Changing a nanobody against a DnaJ-domain-containing protein

The target is a DnaJ-domain-containing protein from Gloeophyllaceae.

Target sequence: MAMTFYDLLGIPKSATQDEVRLGFKKKALRTHPDKLSPDATPAERKAGETKFRNLHEAFETLSDPAKRRAYDLRLEAAARFLRTGREREFDATYAAAERLKKSAENLNAALEKMNKAKDELNMTVDNMLKSLREANPEWEARRQEALRRRESYSTQTS

Starting nanobody, numbered sequentially rather than by an antibody scheme: QVQLVESGGGSVQAGGSLRLSCAASGYTSSIIVMGWFRQAPGKEREGVAALTTDYGIAYYADSVKGRFTVSLDNAKNTVYLQMNSLKPEDTALYYCAAMVSSPGGGVPIRGVDYWGQGTQVTVSA

Computed backbone of the complex, before any changes:
């Protein structure tokens, strides 16, 4: 069993933000350095300060939704880590999934290379066509004239 | 692309202590959990302890809680297992293990991505 930030604050993992705040307030009242006896030793003062600092860190993490989500994902990762060694239900499935993941990464890399090569070829062809059109400005005009003549002849033949 | 090397195993009498070490090398920045498993002869491999690399959250099997402590030196990428009050039933081959982050930032599918070769711990009555 892990000592989680939830354990430090005395709250469940499902706690609402209000429950997080209340849990911190309850624990902080008991452990605030101002609650130490005037006769406390330097060691007792340092331990109290460390305990309060740990509570504050837990509160800072759990009271921020983004930090809390990241923390909860780490809890899940650690639990899965230990569970994998005791449960073998999906060993073959996990191996197959890993092979599929690697195959998909390879395919995506290949597709990226193909798209890049296609773009480079298209640019080369476009540049060649542009150069030819610039060298032969009359080509489009002649082609349109030829097309108009064909249409006229086709219309005249009744 | 992560290698794990265990050390510190050996023989000790019941009640004794040992400290196991596991040095990680390679793409160690991707590691999010490190920990220890063990396998006794004729038994299934079981989790002993795990530690997150960022928050220092430690998990222990019930059979070792209070006796074993897992810790991490991030500067050396080395996880330690301090084993105190050892019992004959702790005799096993101890493996270091690591979990790396998923590309999407989610929880990895397999749980354990890399395994060490193992180090033997033997506890005499």
């Amino acid at each position: 069993m892990a000592m989680t930030f939830y354990d430090l604050l005395g709250i469940p993992k499902s706690a609402t933000q209000d429950e997080v705040r209340l849990g911190f307030k309850k624990k902080a009242l008991r452990t605030h350095p101002d609650k130490l006896s005037p006769d406390a030793t330097p060691a007792e003062r340092k331990a109290g300060e460390t305990k309060f600092r740990n509570l504050h860190e837990a509160f800072e993490t759990l009271s921020d939704p983004a930090k809390r989500r990241a923390y909860d994902l780490r809890l899940e990762a650690a639990a899965r880590f230990l569970r994998t060694g005791r449960e073998r239900e999906f060993d073959a499935t996990y191996a197959a999934a890993e092979r599929l993941k690697k195959s998909a990464e390879n395919l995506n890399a290949a597709l990226e290379k193909m798209n890049k090569a296609k773009d480079e070829l298209n640019m080369t062809v476009d540049n060649m066509l542009k150069s030819l059109r610039e060298a032969n400005p009359e080509w489009e005009a002649r082609r349109q004239e030829a097309l108009r003549r064909r249409e006229s002849y086709s219309t005249q033949t009744s | 692309q992560v290698q794990l090397v265990e050390s510190g195993g050996g023989s000790v009498q019941a009640g004794g202590s040992l400290r196991l070490s596991c040095a990680a090398s390679g793409y160690t920045s991707s590691i999010i959990v490190m920990g220890w498993f063990r396998q006794a002869p004729g038994k299934e491999r079981e989790g002993v302890a795990a530690l997150t690399t960022d928050y220092g959250i430690a998990y222990y099997a019930d059979s070792v809680k209070g006796r074993f402590t897992v810790s991490l030196d991030n500067a050396k990428n080395t996880v330690y297992l301090q084993m105190n009050s050892l019992k004959p039933e702790d005799t096993a081959l101890y493996y270091c293990a690591a979990m790396v982050s998923s590309p999407g930032g989610g929880v990895p599918i397999r749980g354990v991505d890399y395994w060490g070769q193992g180090t033997q711990v033997t506890v005499s009555a």

All structures and binding effects described here are computed, and none has been measured.

The first variant makes the change P103->L in CDR3 of the starting nanobody, our initial template. The proline has no lasting contact with the target. Predicted affinity stays about the same, and the change is not kept. The leucine finds no steady partner either, and new contacts from binder V112 and W115 to target T84 bring no clear benefit.

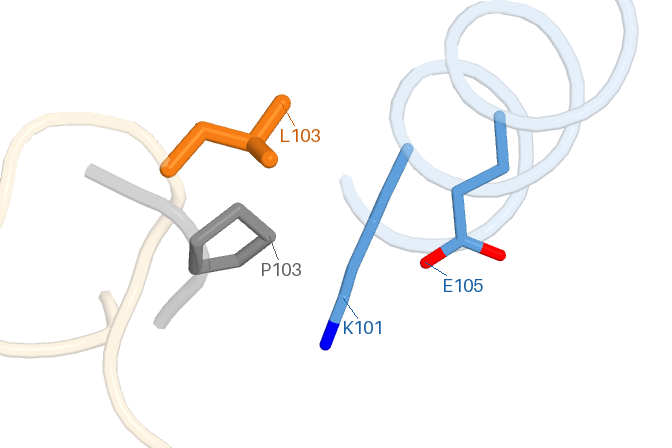
P103->L near target K101 and E105, with the old side chain in gray, the new one in orange and target residues in blue. In every panel, a dashed line is a polar contact in that particular model; the discussion ignores those that don't recur across predictions.

A97->W, A98->T and S102->W come together in CDR3. Binder A97 rests against target F81, A98 grazes it, and S102 has no stable contact. The modelled interface deteriorates. The nanobody sits in a different pose, with W97 against target A77 and F81, T98 without a partner and W102 just reaching target R69. The bulk of W97 may force the move, but its effect is not isolated.

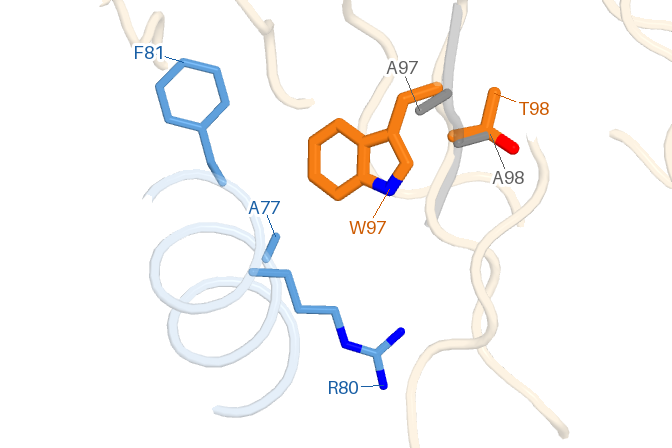
A97->W and A98->T with target A77, R80 and F81, the old binder overlaid on the new pose.

The next variant combines A58->S and Y59->H in CDR2 with D113->Q in CDR3. Binder A58 brushes target M1 and A2, Y59 lies against target A2, A78 and L82, and D113 has no steady contact. Predicted affinity increases, and this becomes the template. H59 meets target A79 and L82, while S58 only grazes A2 and Q113 stays unengaged. Elsewhere, binder V112 gains a backbone hydrogen bond to target T84. A smaller ring at 59 may fit the target helix better, though the changes share the credit.

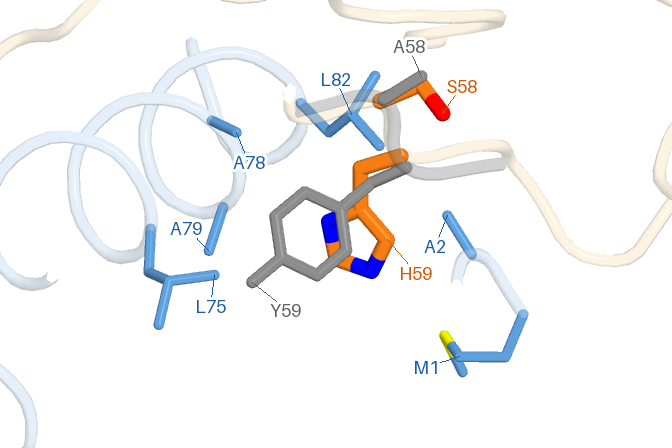
Y59->H and A58->S with target M1, A2, L75, A78, A79 and L82.

H59->L then replaces the histidine touching target A79 and L82. The result is a predicted gain, and the leucine is carried forward. It contacts target L75, A78, A79 and L82, and binder F37 and A50 add packing on the same helix. This patch consists of alanines and leucines, so an aliphatic side chain probably suits it better than a polar ring.

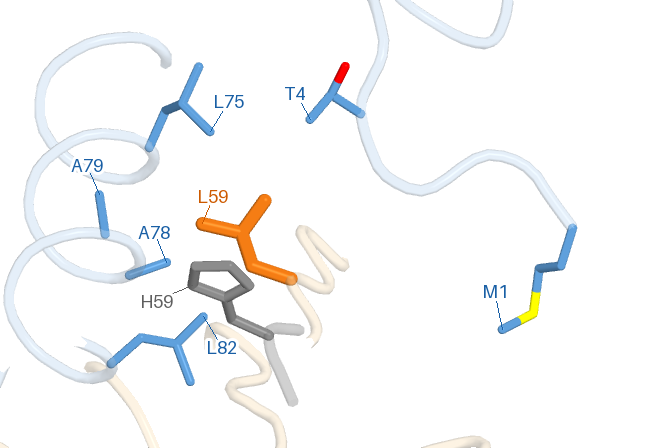
H59->L beside target L75, A78, A79 and L82.

S102->G and G104->S alter CDR3 residues that make no persistent contact with the target. Predicted affinity is essentially unchanged, so the template stands. Neither new residue engages the target, which suggests that this stretch of the loop contributes little directly.

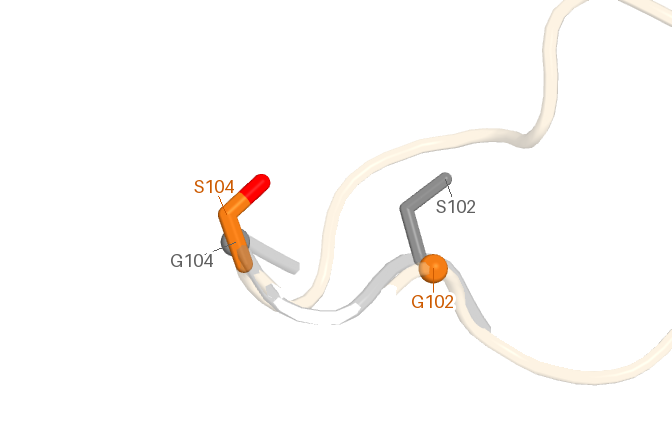
S102->G and G104->S, with no target residue near enough to draw.

In CDR2, D54->V is paired with L59->G. Binder D54 forms a salt bridge with target R74, and L59 covers the nonpolar patch around target A78. There is a large predicted loss, and the variant cannot be placed on the target with confidence. Valine cannot pair with a positive charge and glycine has no side chain to pack, so either change, or both, could be responsible.

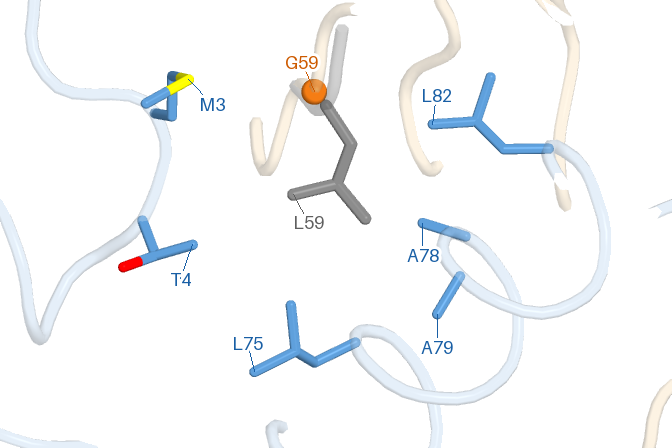
L59->G with target L75, A78, A79 and L82, the variant overlaid on the earlier pose.

A97->I changes only the CDR3 alanine that touches target F81. Predicted affinity decreases sharply. No reliable pose emerges, so there are no new contacts to explain the result. One possibility is that isoleucine, which branches right next to the backbone, cannot be accommodated at the base of the loop.

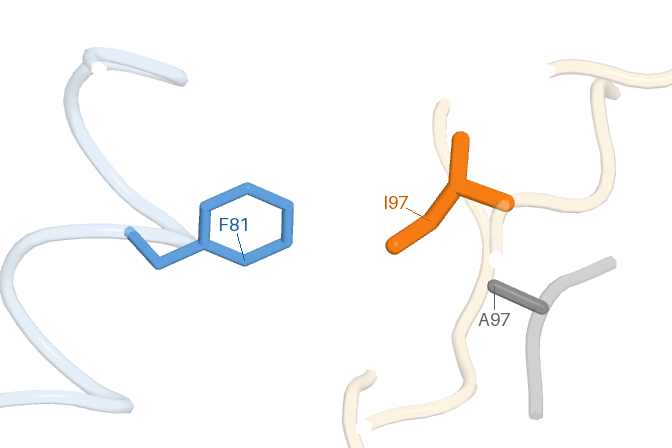
A97->I next to target F81.

P108->E replaces a CDR3 proline whose backbone hydrogen-bonds to target R80. The modelled interface is about as good as before, and the proline stays. The glutamate lies against target A77, while binder F37 and L59 lose touch with target L82. It forms no salt bridge with R80, a reminder that a nearby opposite charge does not guarantee a pair.

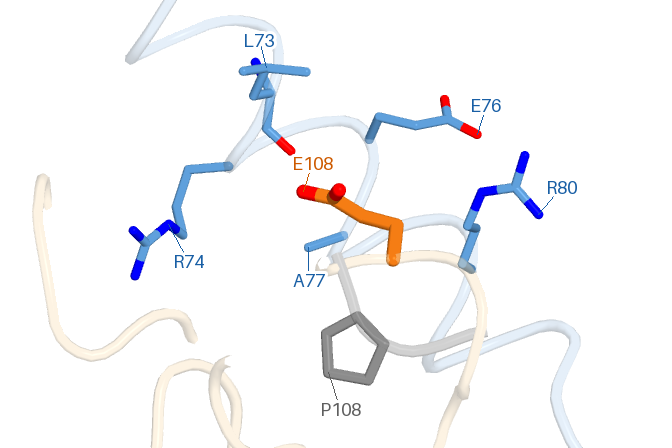
P108->E with target L73, R74, E76, A77 and R80.

V33->I in CDR1 comes with I57->S in CDR2. Binder V33 touches target A77, A78 and F81, and I57 touches target Y71, R74 and L75. The pair is predicted to boost binding, and both changes enter the template. I33 keeps the valine's partners and also reaches R74, while S57 packs against Y71 and hydrogen-bonds to it. Binder L59 now covers only target A78 and A79. The added reach and the hydrogen bond plausibly outweigh the lost packing, but neither change is tested alone.

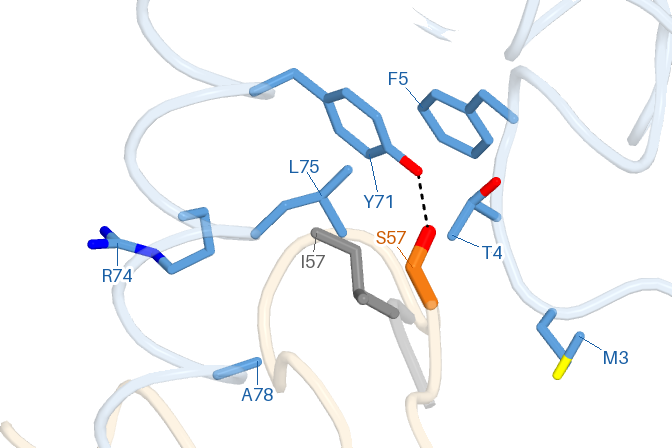
I57->S among target M3, T4, F5, Y71, R74 and L75.

A97->R puts a long, charged side chain in place of the alanine against target F81. There is no clear predicted gain or loss, and the template keeps alanine. In a shifted pose, R97 lies on F81 and hydrogen-bonds to the target backbone at F81 and T84, while binder F37, A50 and M99 each give up some packing. Arginine is flexible and slim near its backbone, which may let it fit where isoleucine does not.

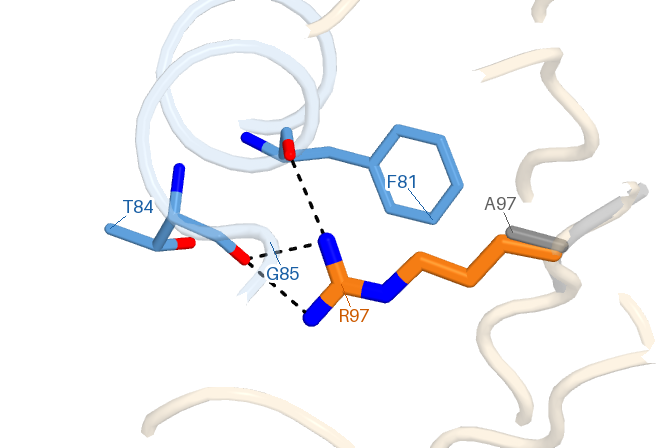
A97->R with target F81, T84 and G85, the old binder overlaid on the new pose.

I33->F and G35->W bring aromatic rings into CDR1. Binder I33 contacts target R74, A77, A78 and F81, whereas G35 only skims F81. Predicted affinity decreases. The pose shifts, with F33 reaching target F90 and Y94, and W35 settling against target A78, F81, L82 and F90. Binder I32, F37 and A50 lose contacts. The rings seem to win their new packing at the expense of the existing fit.

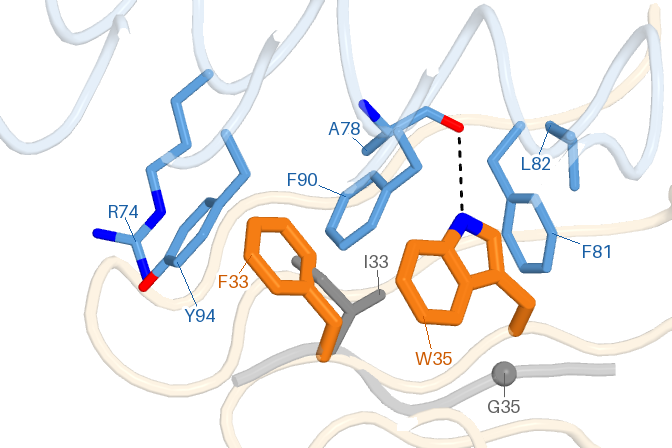
I33->F and G35->W with target R74, A78, F81, L82, F90 and Y94, the old binder overlaid on the new pose.

Another variant carries M34->L in CDR1 and D54->W and Y55->W in CDR2. Binder M34 lightly touches target F81, D54 pairs with target R74, and Y55 nestles against target F5, Y71 and R74. The modelled interface deteriorates badly. The nanobody shifts, W54 only brushes Y71, and neither L34 nor W55 holds a contact. Losing both the salt bridge and the tyrosine's packing is a likely cause.

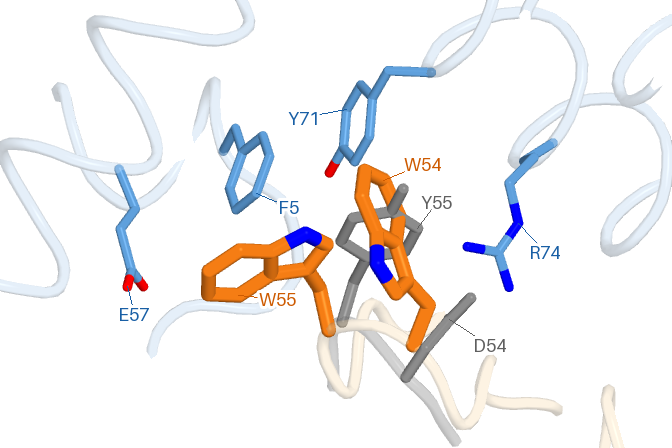
Y55->W and D54->W with target F5, E57, Y71 and R74, the old binder overlaid on the new pose.

D54->K and A97->D change the charge at the binder positions facing target R74 and F81, respectively. Together they are predicted to diminish binding greatly. Both new residues still touch those partners, but the salt bridge is gone and the pose shifts. Lysine probably repels the arginine, and aspartate may pay a price for shedding water beside a phenyl ring. The variant does not separate these effects.

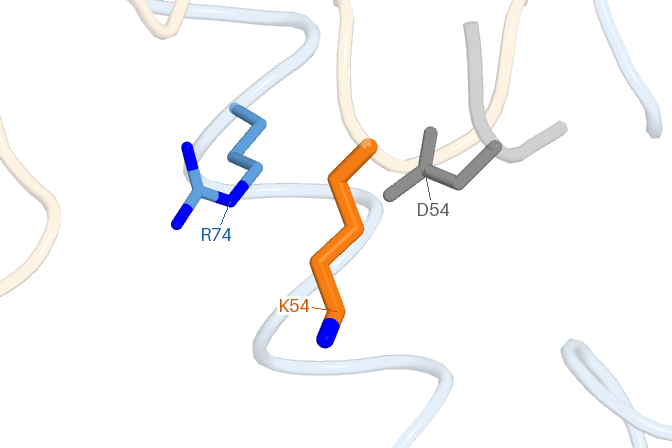
D54->K beside target R74.

Y55->P and L59->I are made together in CDR2. The tyrosine contacts target F5, Y71 and R74, and the leucine target A78 and A79. Predicted affinity decreases steeply. I59 keeps the leucine's partners and adds target L82. P55 retains F5 and Y71 but not R74, which also loses its packing with binder I33 and D54. This points toward proline disturbing the loop around the arginine, although I59 may contribute.

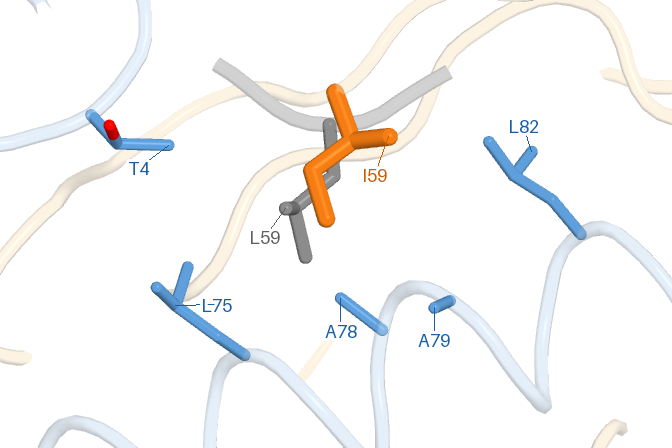
L59->I with target T4, L75, A78, A79 and L82.

Next come S57->T and S58->A. Binder S57 hydrogen-bonds to target Y71, and the backbone of S58 bonds to that of target M3. A large predicted loss follows. T57 touches target T4 instead of Y71, A58 merely grazes target A2, and binder Y60 leaves M3. Binder T53 gains a hydrogen bond to target R74, evidently without compensating. Even conservative changes seem able to upset the local geometry that both serine contacts need.

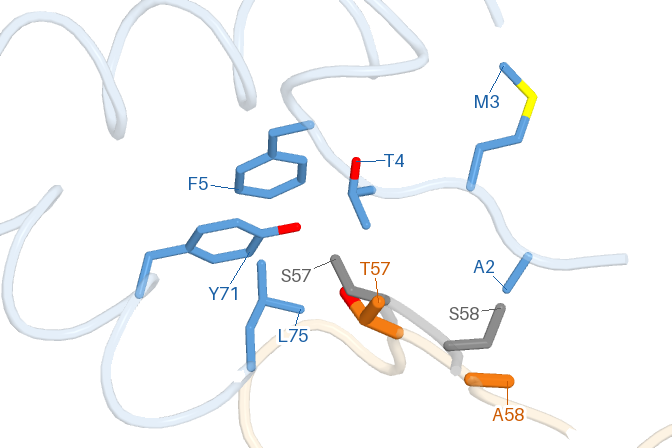
S57->T and S58->A with target A2, M3, T4, F5, Y71 and L75.

S57->Y in CDR2 is combined with G111->P and V112->I in CDR3. Binder S57 bonds to target Y71, G111 skims target R80 and T84, and V112 contacts target F81 and T84. This set is predicted to diminish binding. Y57 spreads over target A2, M3, T4, L75 and A78, P111 meets target F90, and I112 keeps the valine's packing. However, the hydrogen bonds to target Y71, M3 and T84 disappear, and the extra surface apparently does not replace them.

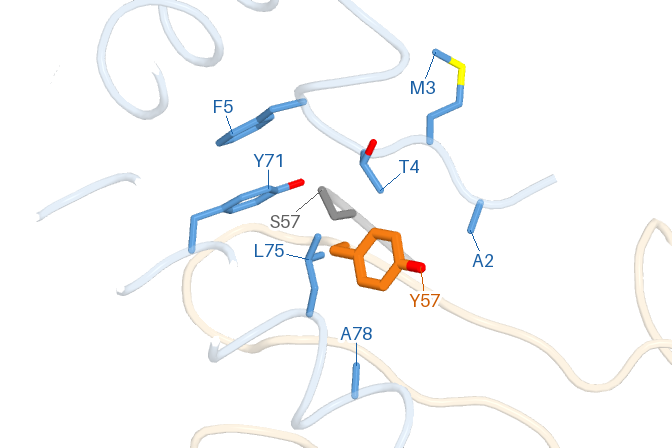
S57->Y among target A2, M3, T4, Y71, L75 and A78.

L59->Y restores the starting residue where leucine touches target A78 and A79. The modelled interface deteriorates severely. The tyrosine contacts target L75 and A78, but binder I33 and D54 lose their packing against target R74, and binder A50 parts from A78. The larger ring may prop the neighbouring binder residues away from the helix.

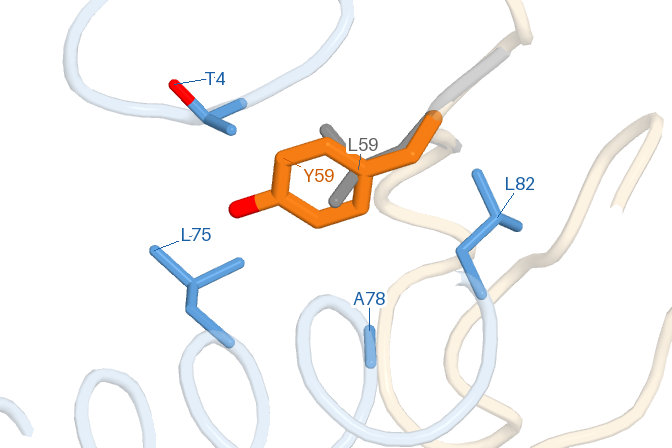
L59->Y with target T4, L75, A78 and L82, the old binder overlaid on the new pose.

The best design overall is the template carrying V33->I, I57->S, A58->S, Y59->L (by way of histidine) and D113->Q. It shows a large predicted gain over the starting nanobody, and its interface is modelled with confidence.

Final sequence: QVQLVESGGGSVQAGGSLRLSCAASGYTSSIIIMGWFRQAPGKEREGVAALTTDYGSSLYADSVKGRFTVSLDNAKNTVYLQMNSLKPEDTALYYCAAMVSSPGGGVPIRGVQYWGQGTQVTVSA

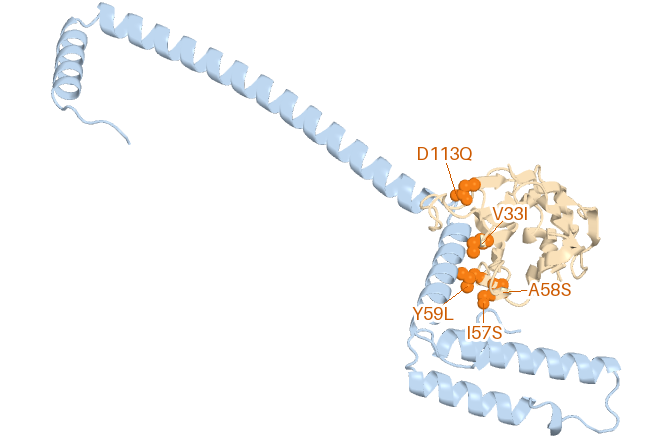
The final complex, with the target in pale blue, the binder in pale orange and side chains that differ from the start as orange spheres.

The predictions favor a binder that covers the target helix around A77, A78, A79, F81 and L82 with closely fitting nonpolar side chains. Binder I33, F37, A50, L59, A97, M99 and V112 supply these. Leucine at 59 has the most direct support, since it outperforms histidine and tyrosine in single changes. At 97, alanine suffices and arginine is tolerated.

Around target R74, Y71 and the N-terminus, the predictions favor specific partners in CDR2: aspartate at 54 for the salt bridge, tyrosine at 55 for packing, serine at 57 for the hydrogen bond to Y71, and a backbone at 58 placed to pair with target M3.

They disfavor isoleucine at 97 and tyrosine at 59, along with combinations that put large rings at 33, 35 or 97 or replace binder D54, Y55 or S57. Changes confined to binder positions 102 to 104, or to 108, make little predicted difference.